Side chains at the interface of a nanobody and a HicA toxin

The target is a bacterial HicA family toxin, from a type II toxin-antitoxin system. Its binding site spans strands, loops and a helical patch.

Target sequence: MPKLPVISGQEAARVLERAGFDRLNRKQRGKGSHLLLVRHDPTKLITIPDHRELAPGTLRAIIRQADLSVDRFVELLRG

Starting binder, a nanobody of 125 residues: EVQLVESGGGLVQPGGSLRLSCAASRFTDNIPLMYWVRQAPGKGLEWVSEIQPDTGETKYPDSVKGRFTISRDNAKNTLYLQMNSLRPEDTAVYYCAALGLVGRVGDFGRSREYRGQGTLVTVSS

Modelled complex:
Amino acid sequence: MPKLPVISGQEAARVLERAGFDRLNRKQRGKGSHLLLVRHDPTKLITIPDHRELAPGTLRAIIRQADLSVDRFVELLRG
Amino acid sequence: EVQLVESGGGLVQPGGSLRLSCAASRFTDNIPLMYWVRQAPGKGLEWVSEIQPDTGETKYPDSVKGRFTISRDNAKNTLYLQMNSLRPEDTAVYYCAALGLVGRVGDFGRSREYRGQGTLVTVSS
Repeated sequence: MPKLPVISGQEAARVLERAGFDRLNRKQRGKGSHLLLVRHDPTKLITIPDHRELAPGTLRAIIRQADLSVDRFVELLRG
Repeated sequence: EVQLVESGGGLVQPGGSLRLSCAASRFTDNIPLMYWVRQAPGKGLEWVSEIQPDTGETKYPDSVKGRFTISRDNAKNTLYLQMNSLRPEDTAVYYCAALGLVGRVGDFGRSREYRGQGTLVTVSS
């Protein structure tokens, strides 16, 4: 069972894009902005903190919300 | 809270056009996305268009690309779906929807979907 990677919010967003989510283009307003990703069928909105390093619990929640296993998430991360 | 009311549905012949409207109450929430979904009789919901209010960026699934156009009139607080070259398989109840971010500064991962009651489009000879 692969361990959770240590990655940034931007890296996690790229993985979700590979998983079929579309990243919404939002105007940034200072520090602490969130990255927004949407998938349809069914419609889901996932928010990712734009941090240099995601807390493990945050990453685990993102993976779960995206309906991914950790294995699949890591596969998409590696390309 | 956001309330959405659709209008413009009706009976149209194949090849025809309709424009659906969605009147929205004042948007007090941060609404990163507005969209249309439809439900044909006995089927699940199908997404058919979306617009990001801040950027105007739009997207469509292949099933309607080139035939449907989503747009928004900020002055009237109204969302539109222009449907051209309609086919019998476009028959469905069409719902206007919005995704709002719920919570305060620092709140993580919460969103809410607002959806109207729907308007029926029937495409038939």

The target's loops present Leu24, Arg26 and His40, its strands His34, Leu36, Leu45 and Thr47, and its helical patch Thr58, Ala61 and Ile62. Below, residues belong to the binder unless assigned to the target. All structures are predicted, and the binding outcomes are computed from them rather than measured.

If a candidate with Asp54 to Gln, Glu57 to Thr and Phe108 to Thr were built, would it outbind the starting design? Probably not; they are predicted to be about even, so the start remains the working design. CDR2 loses a salt bridge to target Arg26 and a hydrogen bond to target Asn25, while in CDR3, Thr108 touches target Thr58 but no longer Ala61. These contacts seem dispensable in this setting.

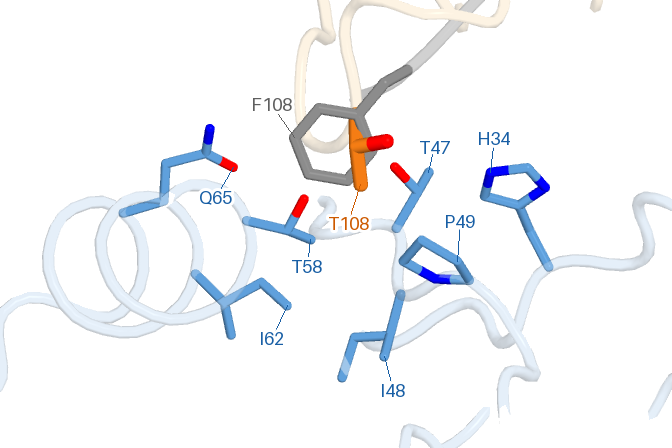
Phe108 to Thr near target Thr58 and Ile62, with the old side chain gray, the new one orange and target residues blue. Throughout, dashed lines are the polar contacts of just the one model drawn; the text goes by what most predictions agree on, which may be fewer bonds.

Does Glu113 to Asp cost affinity? Yes, the prediction is a loss, and the mutation is dropped. Glu113, in CDR3, has no lasting contact with the target, and the candidate cannot be placed reliably, so the contacts offer no explanation.

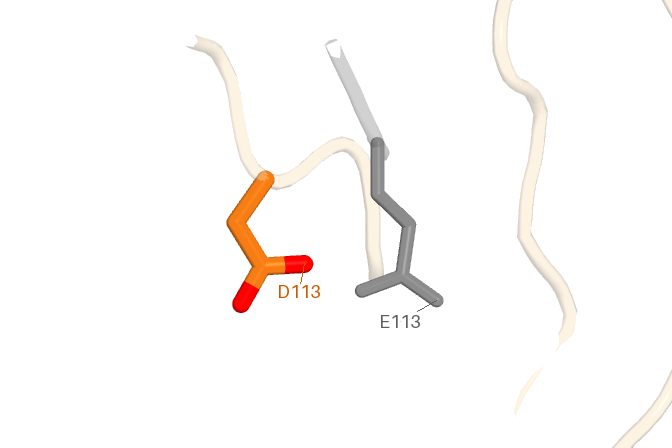
Glu113 to Asp, overlaid on the earlier design's pose, with no target residue near enough to draw.

How does Ser111 to Tyr fare against the working design? It is predicted to fare far better, and becomes the working design. Both side chains lie against target Leu45, but an aromatic ring probably covers that nonpolar strand residue more fully than a small serine. Elsewhere, Tyr35 gains contact with target His40 and framework Trp47 gains a backbone hydrogen bond to target Asp41, although Asp54 loses its salt bridge.

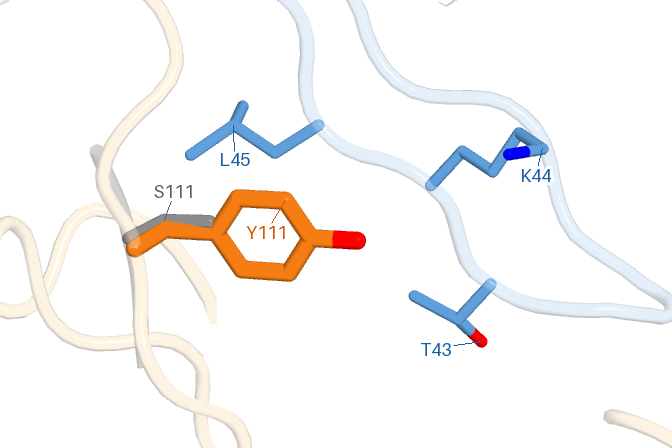
Ser111 to Tyr beside target Thr43, Lys44 and Leu45.

With Tyr111 to Leu, is binding tightened or loosened? Greatly loosened, by the prediction, so tyrosine stays. Leucine still meets target Leu45 and adds target Thr47, but Tyr35 parts from target His40 and Leu99 from target Thr43. Nonpolar character alone seems insufficient, and the ring may help seat the neighboring interface.

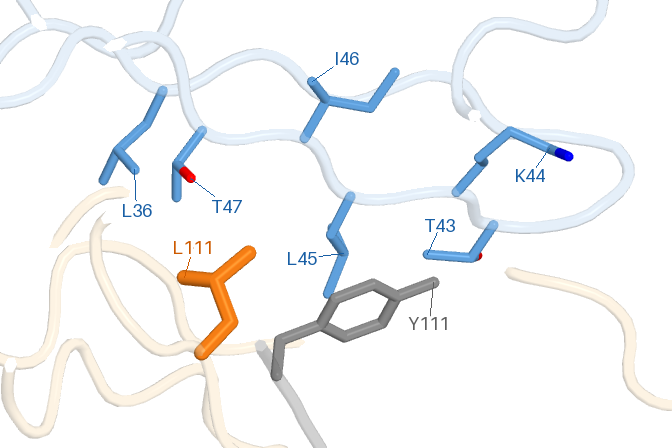
Tyr111 to Leu near target Leu45 and Thr47.

Do Tyr35 to Trp, Gln52 to Leu and Phe108 to Ile together enhance binding? No, they sharply reduce predicted binding, and none is kept. In the working design, Tyr35 rests on target His40 and Thr43, Gln52 hydrogen bonds to the backbone of target Asn25, and Phe108 covers the helical patch. A leucine side chain cannot make that bond, but the candidate's placement is uncertain and no single mutation can be blamed.

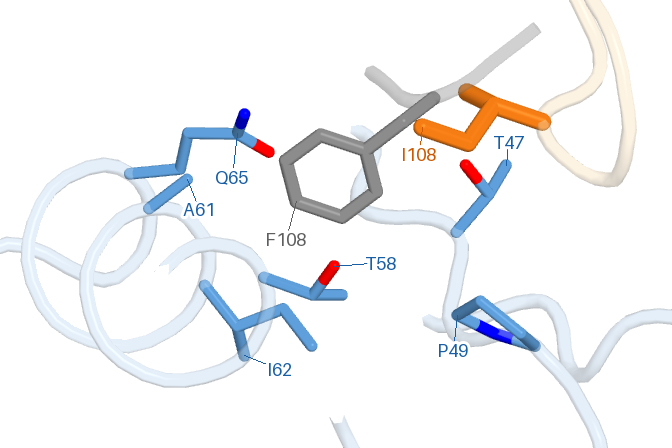
Phe108 to Ile near target Thr58, Ala61 and Ile62.

Is the combination of Asn30 to Ser, Leu33 to Tyr and Asp54 to Thr neutral for binding? No, it is computed to be highly detrimental and is set aside. Asn30 and Asp54 only graze the target, whereas Leu33, in CDR1, fits against target Leu24 and Val38. Tyrosine may be too bulky there, though no trustworthy complex emerges to confirm it.

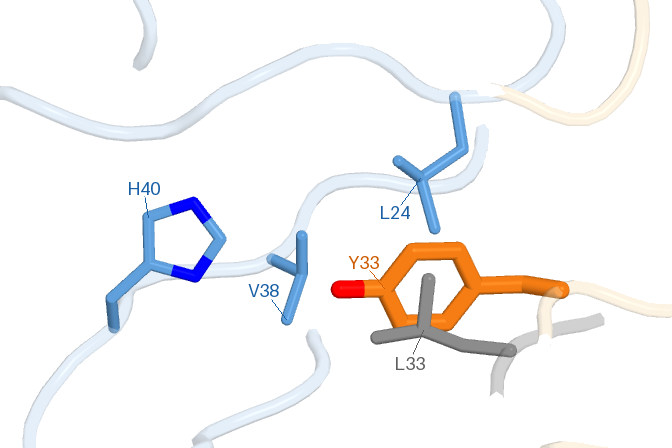
Leu33 to Tyr beside target Leu24, Val38 and His40.

Would a candidate with just Leu33 to Ser beat the working design? Probably not; it is predicted to fall short, and leucine stays. Serine gives up target Val38 and only brushes target Leu24 and His40, while Trp47 loses its hydrogen bonds to the target. A small polar side chain apparently leaves this nonpolar spot underfilled.

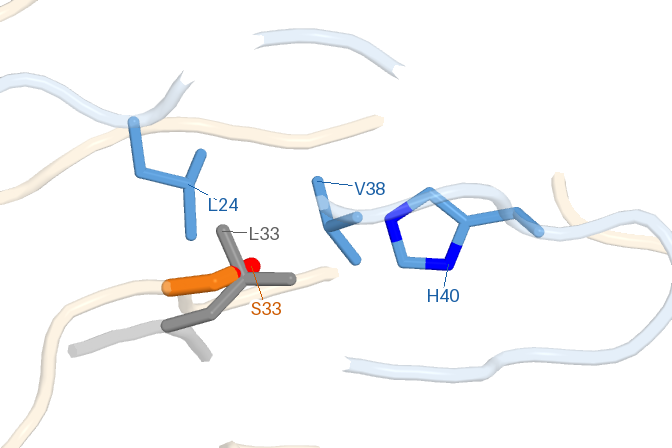
Leu33 to Ser beside target Leu24, Val38 and His40.

Does the Asn30 to Trp candidate lose affinity? Yes, a large loss is predicted, and it is discarded. Asn30, in CDR1, lightly touches target Arg26 and Arg29. A bulky indole may not fit beside them, but without a dependable placement that remains a guess.

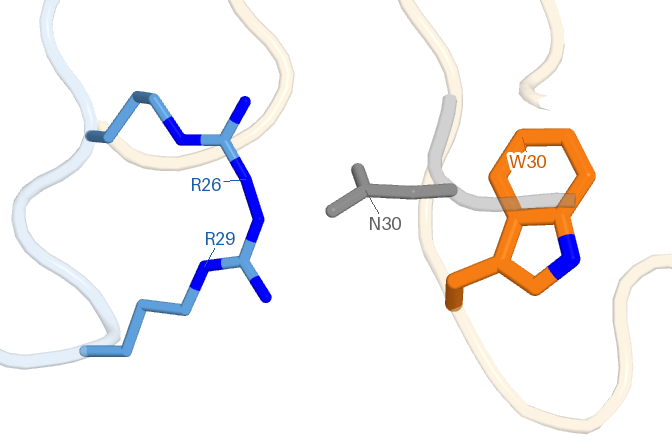
Asn30 to Trp, overlaid on the earlier design's pose, near target Arg26 and Arg29.

How does a candidate with Asn30 to Asp, Glu57 to Thr and Arg110 to Glu compare? It fares about equally in the prediction and is not carried forward. Asp30 forms salt bridges with target Arg26 and Arg29, Thr57 loses the hydrogen bond to target Asn25, and position 110 has no steady partner either way. Gain and loss may cancel, or both may be worth little where water competes for polar groups.

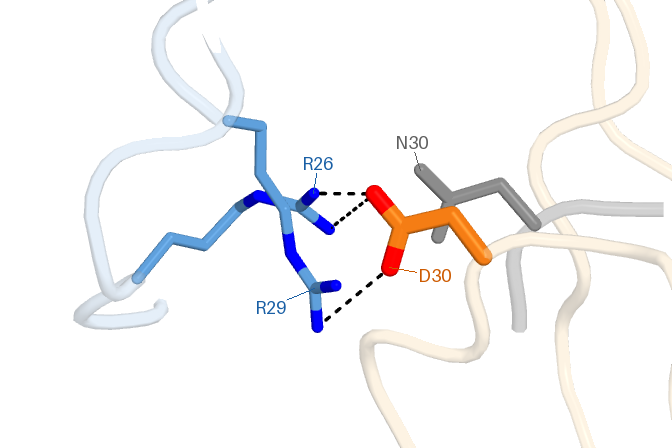
Asn30 to Asp near target Arg26 and Arg29.

Does Pro32 to Val tighten or loosen binding? It tightens modelled binding, and joins Tyr111 in the working design. Proline at this CDR1 position touches only target Leu36, while valine also reaches target Leu24 and Arg26. Asp29 gains a backbone hydrogen bond to target Arg26 too, suggesting that removing proline's rigid ring lets the loop settle closer.

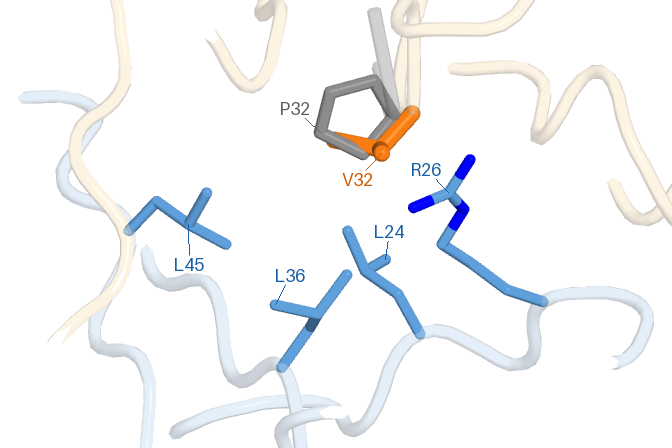
Pro32 to Val among target Leu24, Arg26 and Leu36.

Is binding enhanced by Val32 to Tyr, Leu33 to Tyr and Phe108 to Met? No, it is predicted to fall steeply, and the working design stands. Val32 and Leu33 share target Leu24, so two adjacent tyrosines could crowd it, while methionine removes the ring from the helical patch. The modelled complex is too uncertain to separate these effects.

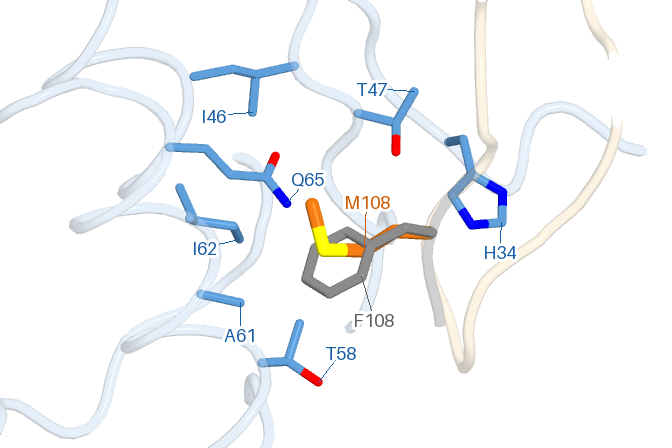
Phe108 to Met near target Thr58, Ala61 and Ile62.

Are Thr55 to Glu, Leu101 to Asp and Phe108 to Tyr neutral as a set? No, they are predicted to be very detrimental and are left behind. Glu55 retains only a faint touch on target Asn25, Asp101 loses leucine's contact with target Leu36, and Tyr108 trades target Ala61 and Ile62 for Pro49. Added polarity facing nonpolar surface is a plausible cause.

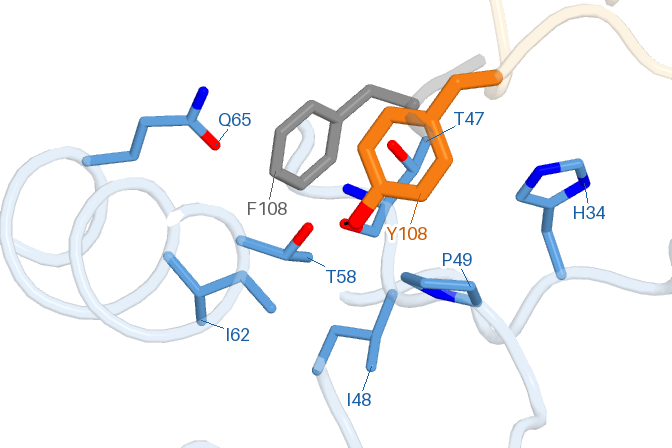
Phe108 to Tyr near target Pro49, Thr58 and Ile62.

If built, would a candidate with Val32 to Ile, Leu101 to Glu and Asp107 to Leu outbind the working design? Probably not; it is expected to fall far short and is dropped. Ile32 swaps target Leu36 for Leu45, and Glu101 also leaves target Leu36. Leu107 meets target Pro49 and His51 but lacks aspartate's hydrogen bonds to target His34 and Thr58. Any of these shifts could contribute.

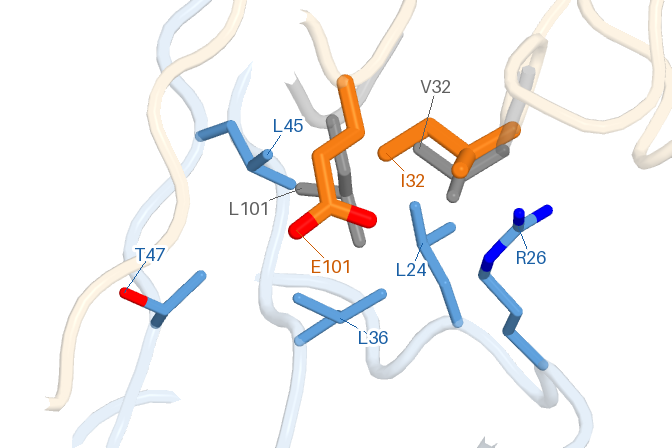
Val32 to Ile and Leu101 to Glu near target Leu24, Arg26, Leu36 and Leu45.

Is affinity lost with Leu33 to Val? Yes, predicted affinity drops, so leucine remains. Valine is nonpolar too, but it is shorter and scarcely reaches target Leu24. Together with the serine result, this suggests that position 33 needs leucine's reach.

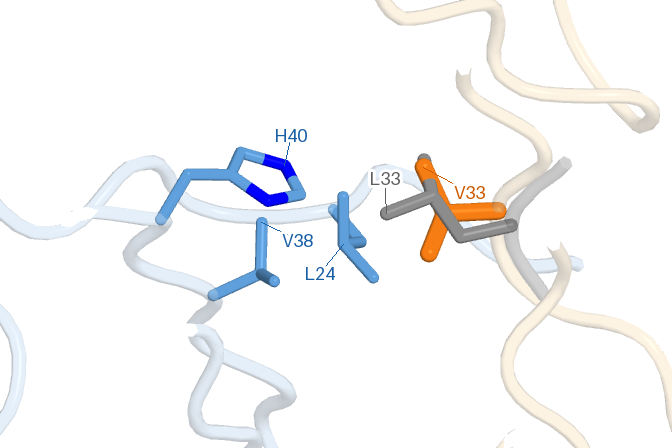
Leu33 to Val beside target Leu24, Val38 and His40.

How do Leu33 to Ser, Tyr35 to Phe and Tyr111 to Asn fare together? They are predicted to fare far worse, and none is adopted. Ser33 only skims target Leu24, and Phe35, lacking the hydroxyl, keeps target Thr43 but loses His40. Asn111 preserves tyrosine's contact with target Leu45 and the hydrogen bond to its backbone, though with less nonpolar surface. Ser33 is unfavorable alone in an earlier candidate, and the other two may add to the cost.

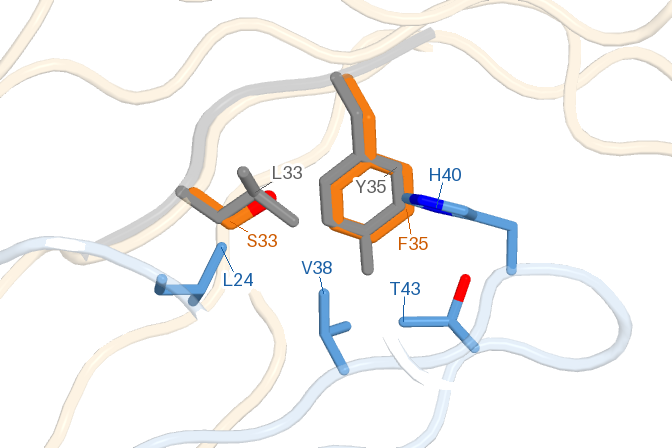
Tyr35 to Phe and Leu33 to Ser near target Leu24, His40 and Thr43.

With Gly100 to Glu, Gly109 to Leu and Arg110 to Glu, is binding tighter or looser? Tighter, by the prediction, and all three CDR3 mutations enter the working design. Leu109 keeps glycine's backbone hydrogen bond to target Thr47 and adds a side chain against target His34 and Thr47, although Leu101 leaves target Leu36. The new packing may explain the gain, but the glutamates, despite having no steady contacts, could help by attracting the site's positive charges from a distance.

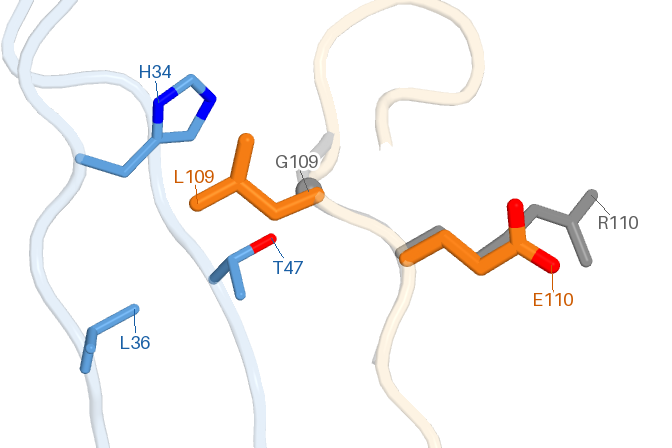
Gly109 to Leu and Arg110 to Glu, with target His34, Leu36 and Thr47.

Does Asp107 to Glu enhance binding? No, predicted binding is essentially unaltered, and aspartate stays. The longer glutamate keeps the backbone hydrogen bond to target His34 but loses the bond and packing with target Thr58, which therefore seem to matter little here.

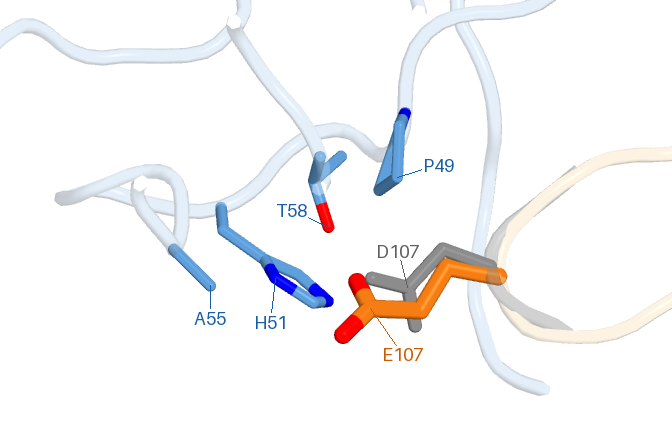
Asp107 to Glu near target Pro49, His51 and Thr58.

The best design overall carries Pro32 to Val, Gly100 to Glu, Gly109 to Leu, Arg110 to Glu and Ser111 to Tyr. It is predicted to bind far better than the start, with a confidently modelled interface.

Its sequence: EVQLVESGGGLVQPGGSLRLSCAASRFTDNIVLMYWVRQAPGKGLEWVSEIQPDTGETKYPDSVKGRFTISRDNAKNTLYLQMNSLRPEDTAVYYCAALELVGRVGDFLEYREYRGQGTLVTVSS

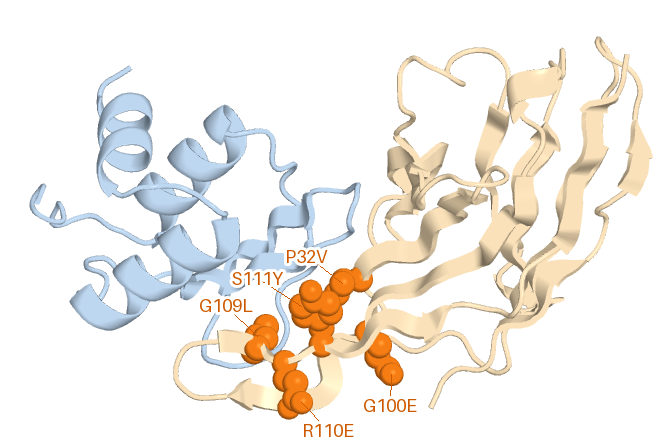
The whole final complex, with the target pale blue, the binder pale orange and side chains that differ from the start as orange spheres.

Against this target, the predictions favor well-sized side chains covering nonpolar surface. The clearest cases are tyrosine at 111 on target Leu45, valine at 32 by target Leu24 and Leu36, and leucine at 33 on target Leu24 and Val38. Grouped mutations give weaker support to leucine at 109 over target His34 and Thr47, leucine at 101, and tyrosine at 35 beside target His40. Phe108 covers the helical patch, though one candidate does about as well without it.

The predictions disfavor shortening Leu33, exchanging Tyr111 for leucine and placing tryptophan at 30. Combinations with tyrosine at 33 or an acid at 101 also fare poorly. Polar contacts from positions 30, 54, 57 and 107 can come or go with little net change, so the predictions reward fitted packing more clearly than extra salt bridges.